# A helical minibinder against a Corynebacterium Knr4/Smi1-like protein

A tyrosine followed by two glycines marked one loop of the target, a Knr4/Smi1-like domain-containing protein from Corynebacterium. Nearby lay helices bearing methionine, tryptophan and phenylalanines, with acidic residues around the edges. All structures here were modelled, and every statement about binding is a prediction from those models, not a measurement.

Target sequence: MSELSREIPNAIDRVNAAWDRIEAMLPAEALGDPATEAELNQLEQDLGLALPDYVRASWLRHASTDGDSWDGGWIASPAQISNDYRMWTETEANGGFEDFLEEADDNADSDGKWYHEAWIPLTHDYGGNHICLDTRSGRLVDMDHESGSSFLDTSDWVAYLENTVHLLETKGRPSTY

Starting binder sequence: SEEERRALEEFREFLDRLVEKGVIDEDEAEYLYRQAAQAIEKAGLESARRFIRLQARRFRKFL

Here is the predicted structure of the unmutated complex.
């Protein structure tokens, strides 16, 4: 059992409740199919990282979004996450961000890296930016590959979904913009 | 638009050079091309250009 699941009370129930509300407020075509357990198991193997139970629960409800972007873009499918993770970790390992490293001191506790191998890119915006899960802390990272990364004030993925519910209820759209 | 088509054509040429050099295979080139095309459709030309710049940065040591 990961330390993350112990720090978020009722996480799986809250994920499911948030998705129930989101489904009631967005048209079906804005929400993708659930991932299968096999896809999520393959994702963990591809990453060499465990998914927290509540992240797994979330992707078992919907593994992508379409339509209007959410804050951070669109929820990424397991295949998209795997491809993006490989891309980022390979780019970091090959020195593709050497010229940015002086600016990385405050880069979401990245240990001097532009992309940290403990980050799982949960969303994508088609432009190389993500909301990542930092698996070390359970916090969310706003990752921008050209300008750098910072922790979000939103505490975790459960809070992200609950904030999306709030935005839909108050603004009629799944984003702050 | 014409700018969108030109961006994708230039990106295709870039990806073809990577395949010729053995840096990526044709399956990965097709995947990257489709990502840029989806970026145009879903997020617009500027997002696609950021994605294309990322690929140029990612592979610059191999060209």
């Amino acid at each position: 059992m990961s330390e993350l699941s112990r720090e978020i009370p009722n996480a799986i129930d809250r994920v499911n409740a948030a998705w129930d509300r989101i489904e009631a407020m967005l048209p079906a075509e804005a929400l993708g199919d659930p991932a299968t357990e096999a896809e999520l198991n393959q994702l963990e193997q591809d990453l060499g990282l465990a998914l927290p139970d509540y992240v797994r629960a979330s992707w078992l409800r919907h593994a992508s979004t379409d339509g209007d972007s959410w804050d951070g873009g669109w929820i990424a499918s397991p295949a998209q996450i795997s491809n993006d993770y490989r891309m980022w970790t390979e780019t970091e390992a090959n020195g593709g961000f050497e010229d940015f490293l002086e600016e990385a001191d405050d880069n979401a506790d990245s240990d001097g890296k532009w992309y940290h191998e403990a980050w799982i890119p949960l969303t994508h915006d088609y432009g190389g930016n993500h909301i990542c899960l930092d698996t070390r802390s359970g916090r969310l990272v706003d990752m921008d590959h050209e300008s750098g990364s910072s922790f979000l004030d939103t505490s975790d993925w459960v809070a992200y979904l609950e904030n999306t519910v709030h935005l839909l209820e108050t603004k009629g759209r799944p984003s702050t913009y | 638009s014409e700018e969108e088509r030109r961006a994708l054509e230039e990106f295709r040429e870039f990806l073809d050079r990577l395949v010729e050099k053995g840096v990526i295979d044709e399956d990965e080139a097709e995947y990257l091309y489709r990502q840029a095309a989806q970026a145009i459709e879903k997020a617009g030309l500027e997002s696609a250009r950021r994605f294309i710049r990322l690929q140029a940065r990612r592979f610059r040591k191999f060209l």

The binder had 63 residues, so any higher number belongs to the target. Helix 2 of the binder lay against the target's Y126, while helix 3 ran past G127 and H145 toward F97 and F100. Each design was made from, and compared with, the best one so far, called the reference.

## Helices 2 and 3 beside the Y126 loop

The first design carried F51→E in helix 3, and predicted binding was much weaker. F51 had only grazed the target's Y126 and G127, and with glutamate the binder could not be placed reliably. A charge may have been costly where a nonpolar ring had sat.

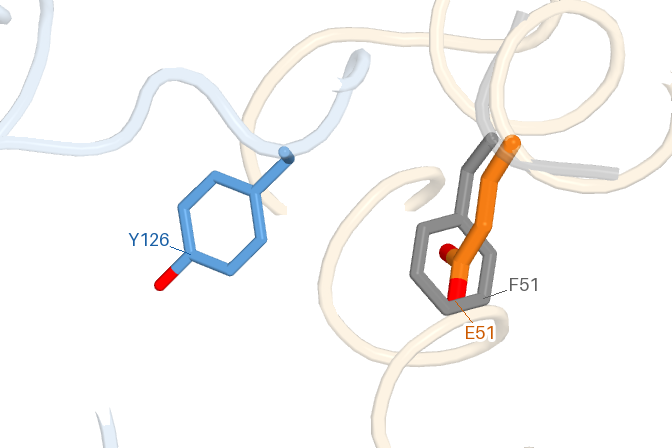
F51→E laid onto the earlier pose near Y126, with the old side chain gray, the new one orange and target residues blue. Only one of the repeated predictions is pictured each time, with dashes for its possible hydrogen bonds; only those that persist from model to model count as bonds in the text.

With A39→I in helix 2 and R58→Y in helix 3, predicted affinity decreased sharply. A39 had rested on Y126, while R58 had touched M87 and formed a salt bridge with E90. No dependable pose emerged, so crowding at Y126 and loss of the charge pair remained only possibilities.

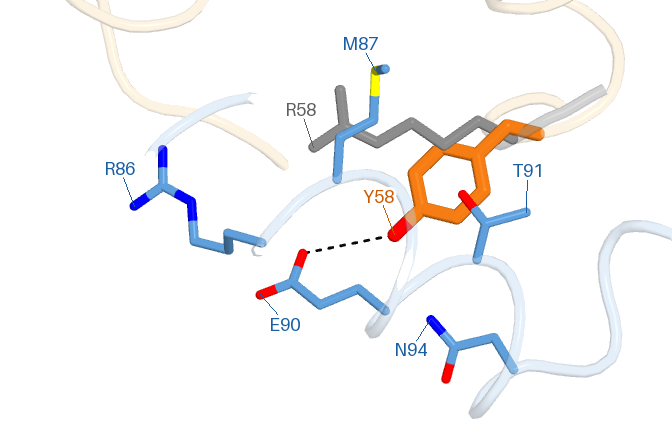
R58→Y with the target's R86, M87, E90, T91 and N94.

Q35→L and A39→Y, both in helix 2, gave weaker predicted binding. Q35 had been at the fringe of Q80 and Y126, and the new pose was uncertain. Both designs that enlarged A39 suggested limited room against the tyrosine, although neither changed it alone.

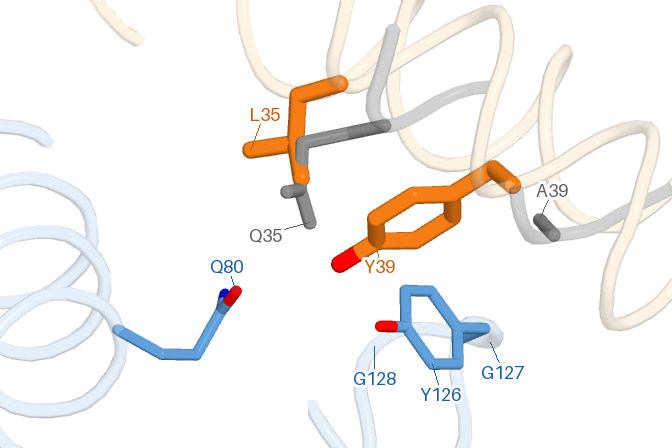
Q35→L and A39→Y with the target's Q80, Y126, G127 and G128.

## The target's helices and acidic rim

Predicted affinity decreased when E28→R in helix 2 was combined with R57→I in helix 3. E28 had lacked a steady partner; arginine there paired with E90 but approached the like-charged R86. Isoleucine kept R57's contact with F100 but lost F97, the salt bridge to D99 and the hydrogen bond to the G96 backbone.

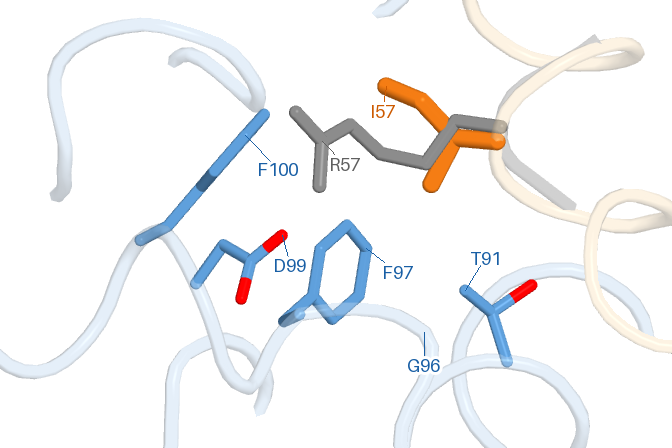
R57→I with the target's T91, G96, F97, D99 and F100.

The next design paired Y31→T in helix 2 with L54→F in helix 3, and predicted binding was weaker. Threonine gave up Y31's hydrogen bond and packing with N83. Phenylalanine kept leucine's contacts with W88 and H145 and traded M87 for T91 and F97. Meanwhile R57 lost F97 and D99, and R58 lost M87, so the larger ring may have displaced its neighbours.

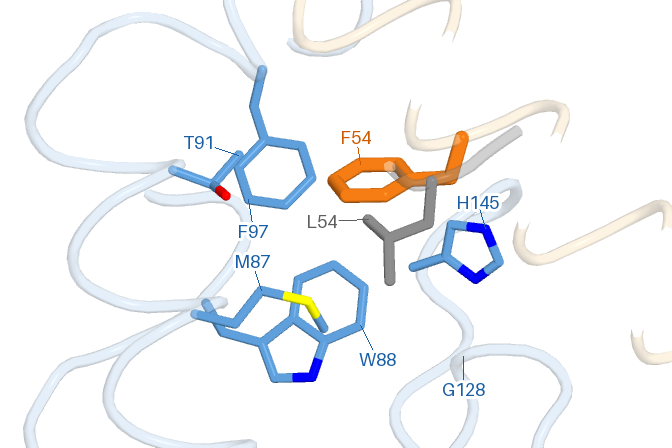
L54→F with the target's M87, W88, T91, F97, G128 and H145.

E28→K and K42→N in helix 2 made predicted binding far weaker. K42 had lain along Y126 and formed a salt bridge with D66, which the short, neutral asparagine could not reproduce. Without a trustworthy pose, its effect could not be separated from the charge reversal at 28.

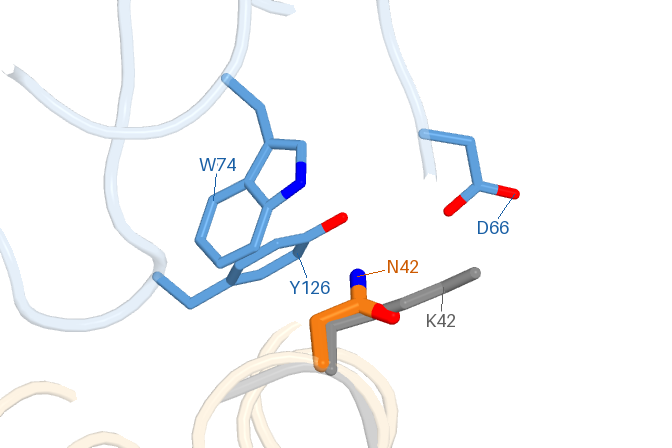
K42→N laid onto the earlier pose, with the target's D66, W74 and Y126.

## Helix 3 between G127 and H145

R50→S alone increased predicted affinity greatly. Arginine had touched G127, hydrogen-bonded to N129 and formed salt bridges with D144 and E146. Serine stayed against G127, hydrogen-bonded to its backbone, and bonded to H145 through both side chain and backbone. A small polar residue probably let the helix sit closer, outweighing the lost salt bridges. Farther along, R58 gained F97, while R57 lost F97 and D99. This design became the reference.

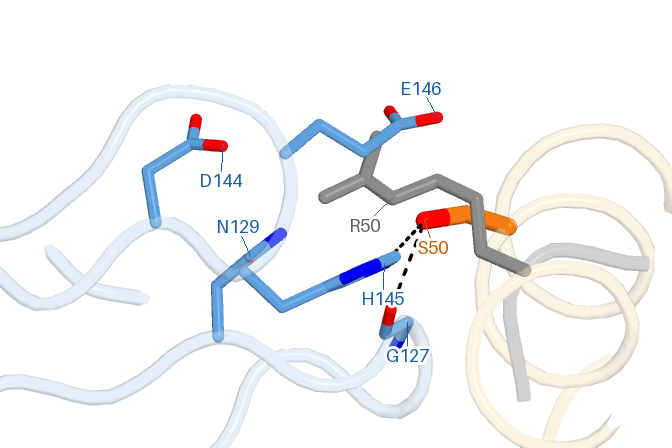
R50→S with the target's G127, N129, D144, H145 and E146.

After R53→E and R57→E in helix 3, predicted affinity decreased steeply. The salt bridge from 53 to E146 became a meeting of like charges, and E57, though still on F100, sat near D99. The binder's E28 also approached E90, S50 lost its hydrogen bonds to H145, and A43 left Y126. Repulsion from the acidic rim was the likely cause.

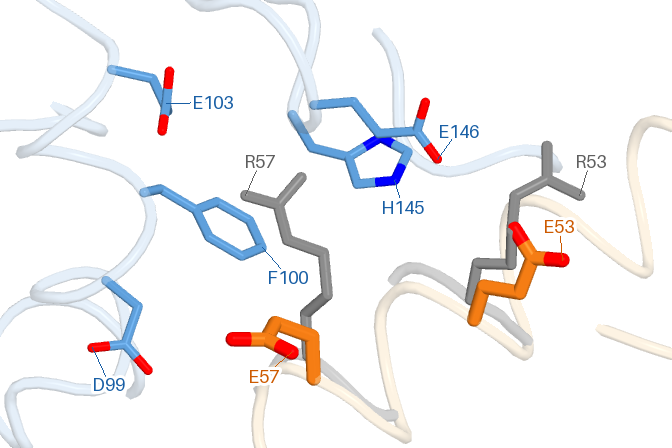
R53→E and R57→E with the target's D99, F100, E103, H145 and E146.

Q38→T in helix 2 with L54→K in helix 3 left predicted binding much weaker. Q38 had leaned on Y126 and L54 on W88 and H145, but the new arrangement could not be modelled with confidence. Burying a lysine against those rings was a plausible penalty, though it was not isolated.

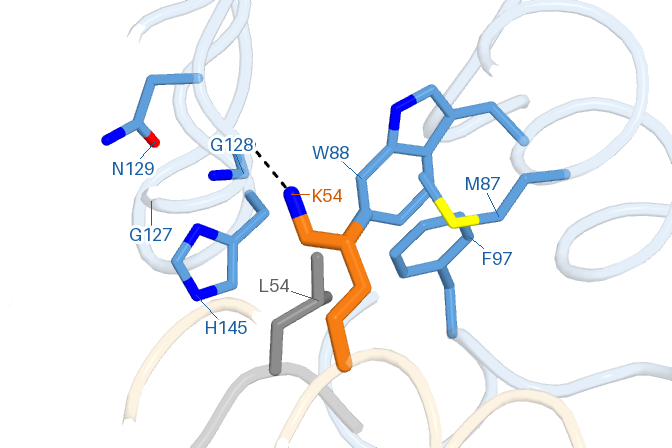
L54→K with the target's M87, W88, F97, G127, G128, N129 and H145.

Predicted binding was stronger with S47→A and F51→W in helix 3. Alanine, like serine, only brushed D125, Y126 and G127. Tryptophan extended phenylalanine's contact with G127 to G128 and M87. Glycines leave backbone exposed for a flat ring to cover, which may have helped, but the gain belonged to the pair. Both replacements entered the reference.

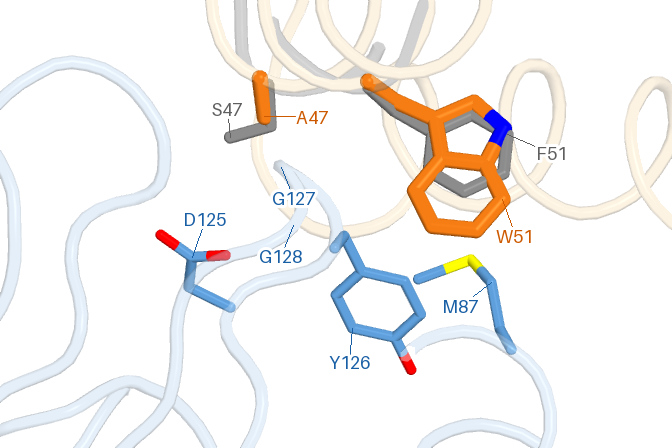
S47→A and F51→W with the target's M87, D125, Y126, G127 and G128.

## Positions on helices 1 and 2

A37→V in helix 2 left predicted affinity essentially unchanged. Neither side chain made steady contact with the target, and the reference was kept.

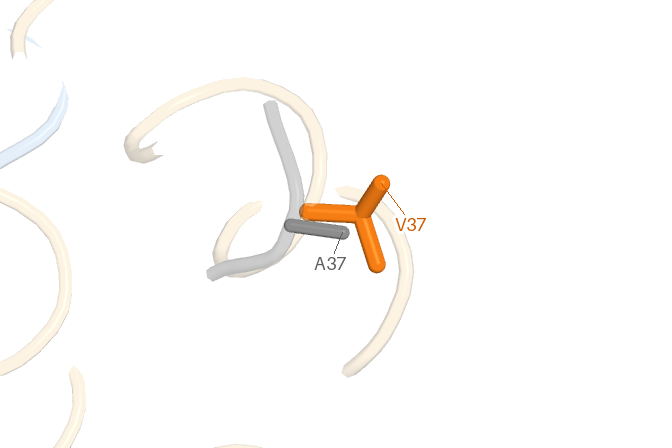
A37→V, with no target residue close enough to draw.

For A7→V in helix 1, predicted binding was about the same. This position also lay away from the target, so the added bulk had nothing there to engage.

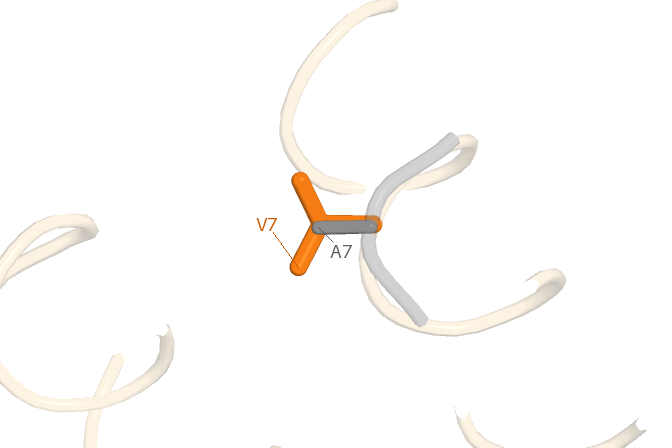
A7→V, with no target residue near enough to show.

Q38→A in helix 2 made no appreciable difference to predicted affinity. Alanine still rested on Y126, suggesting that glutamine's amide had contributed little. The reference retained Q38.

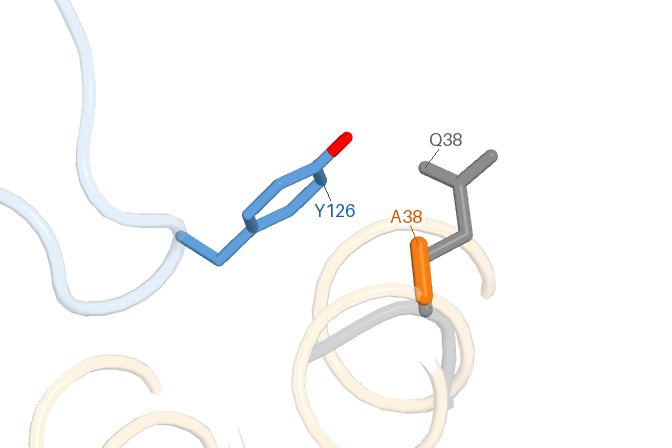
Q38→A with the target's Y126.

## The F97 and F100 patch and its surroundings

With Y31→D in helix 2 and R58→I in helix 3, predicted affinity increased. Aspartate gave up tyrosine's contact with N83 and merely skimmed M87. R58 had touched M87, T91 and F97 and hydrogen-bonded to T91; isoleucine nestled among T91, G96, F97 and F100, a largely nonpolar patch that seemed to suit it. W51 gained W88, L54 gained G128, and K61 bonded to the G96 backbone, while the K42–D66 and R60–D99 salt bridges disappeared. The pair shared the credit and entered the reference.

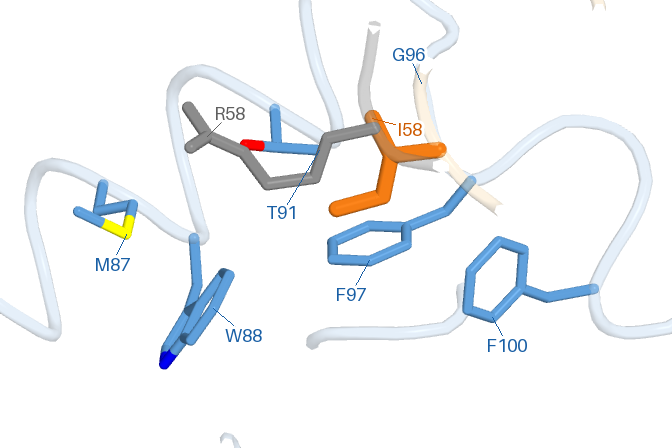
R58→I with the target's M87, W88, T91, G96, F97 and F100.

R57→I with F62→H, both in helix 3, gave far weaker predicted binding. R57 now hydrogen-bonded to the backbones of F100 and H145, which isoleucine could not do, although it touched F97 and F100. Histidine lost F62's contact with G96. S50 also lost a hydrogen bond to H145, and W51 left M87 and W88. New contacts from K42 to D66, R53 to E146 and L54 to F97 evidently did not compensate.

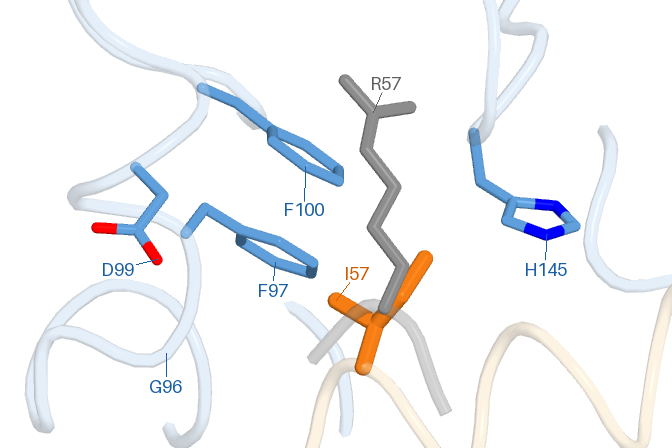
R57→I with the target's G96, F97, D99, F100 and H145.

Predicted affinity held about steady with Q38→L in helix 2 and W51→F in helix 3. Leucine stayed on Y126. Phenylalanine lost M87, W88 and G128 but kept G127, adding a hydrogen bond between their backbones. Either aromatic therefore seemed acceptable at 51, a caution against crediting the earlier gain to tryptophan alone. The reference stood.

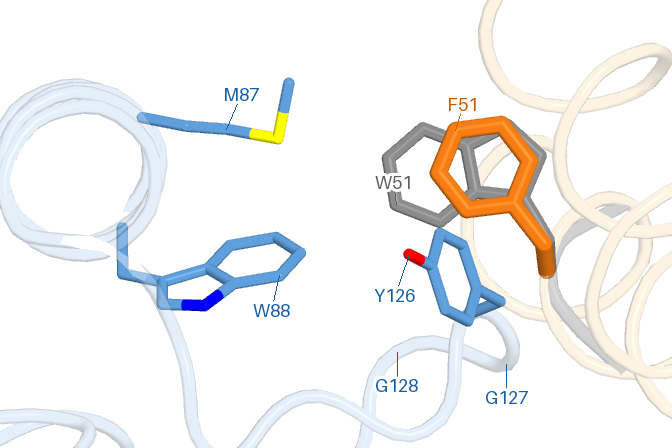
W51→F with the target's M87, W88, Y126, G127 and G128.

I58→M in helix 3 decreased predicted affinity. Methionine kept F97 and F100 but lost T91 and G96. W51 also lost W88, and both W51 and L54 left G128, although K61 gained a bond to the G95 backbone. Isoleucine's compact, branched shape probably seated the helix better than a flexible chain.

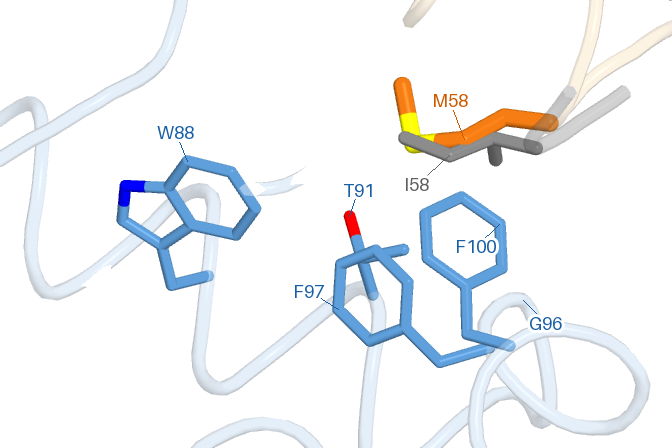
I58→M with the target's W88, T91, G96, F97 and F100.

With R57→V alone in helix 3, predicted binding was much weaker. Valine still touched F100 but lost the hydrogen bonds to the F100 and H145 backbones. K61 shifted from G96 and D99 to G95 and E98. As with isoleucine and glutamate here, touching F100 seemed insufficient without arginine's long reach and hydrogen-bond donors.

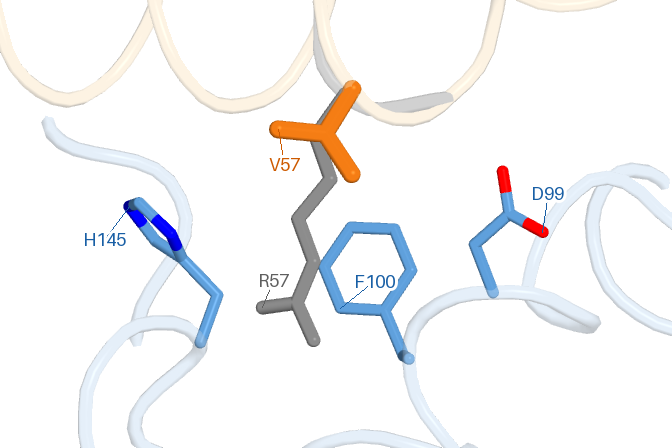
R57→V with the target's D99, F100 and H145.

## The whole interface

The best design carried Y31→D, S47→A, R50→S, F51→W and R58→I. Its interface was modelled confidently, and its predicted binding was far stronger than that of the starting design.

Final binder sequence: SEEERRALEEFREFLDRLVEKGVIDEDEAEDLYRQAAQAIEKAGLEAARSWIRLQARIFRKFL

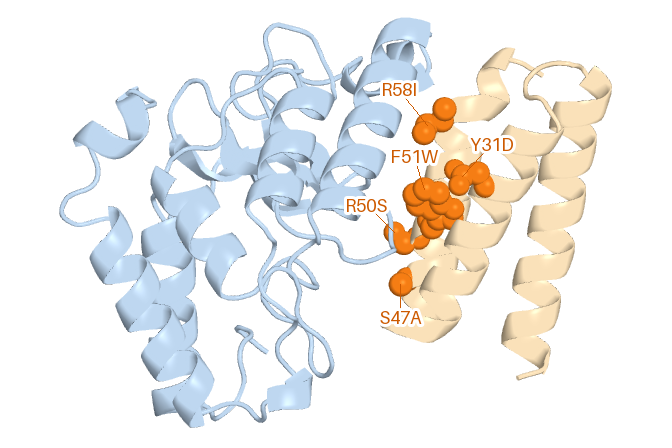
The final complex, with the target pale blue, the binder pale orange and side chains that differ from the start as orange spheres.

The predictions favored an interface carried mainly by the binder's helix 3: a small hydrogen-bonding serine at 50 against G127 and H145, an aromatic at 51 over G127, leucine at 54 against W88, and isoleucine at 58 beside F97 and F100. Arginine at 57 reached the target's backbone, while R53 and K61 met the acidic E146 and D99. Around Y126 lay A39, K42, A43 and A47, along with position 38, which tolerated alanine or leucine.

The models argued most directly against arginine at 50, glutamate at 51, valine at 57 and methionine at 58. Paired replacements also cautioned against bulk at 39, lysine or phenylalanine at 54, and acidic side chains at 53 and 57. Close fit and hydrogen bonds to the target's backbone appeared to matter more than keeping every salt bridge.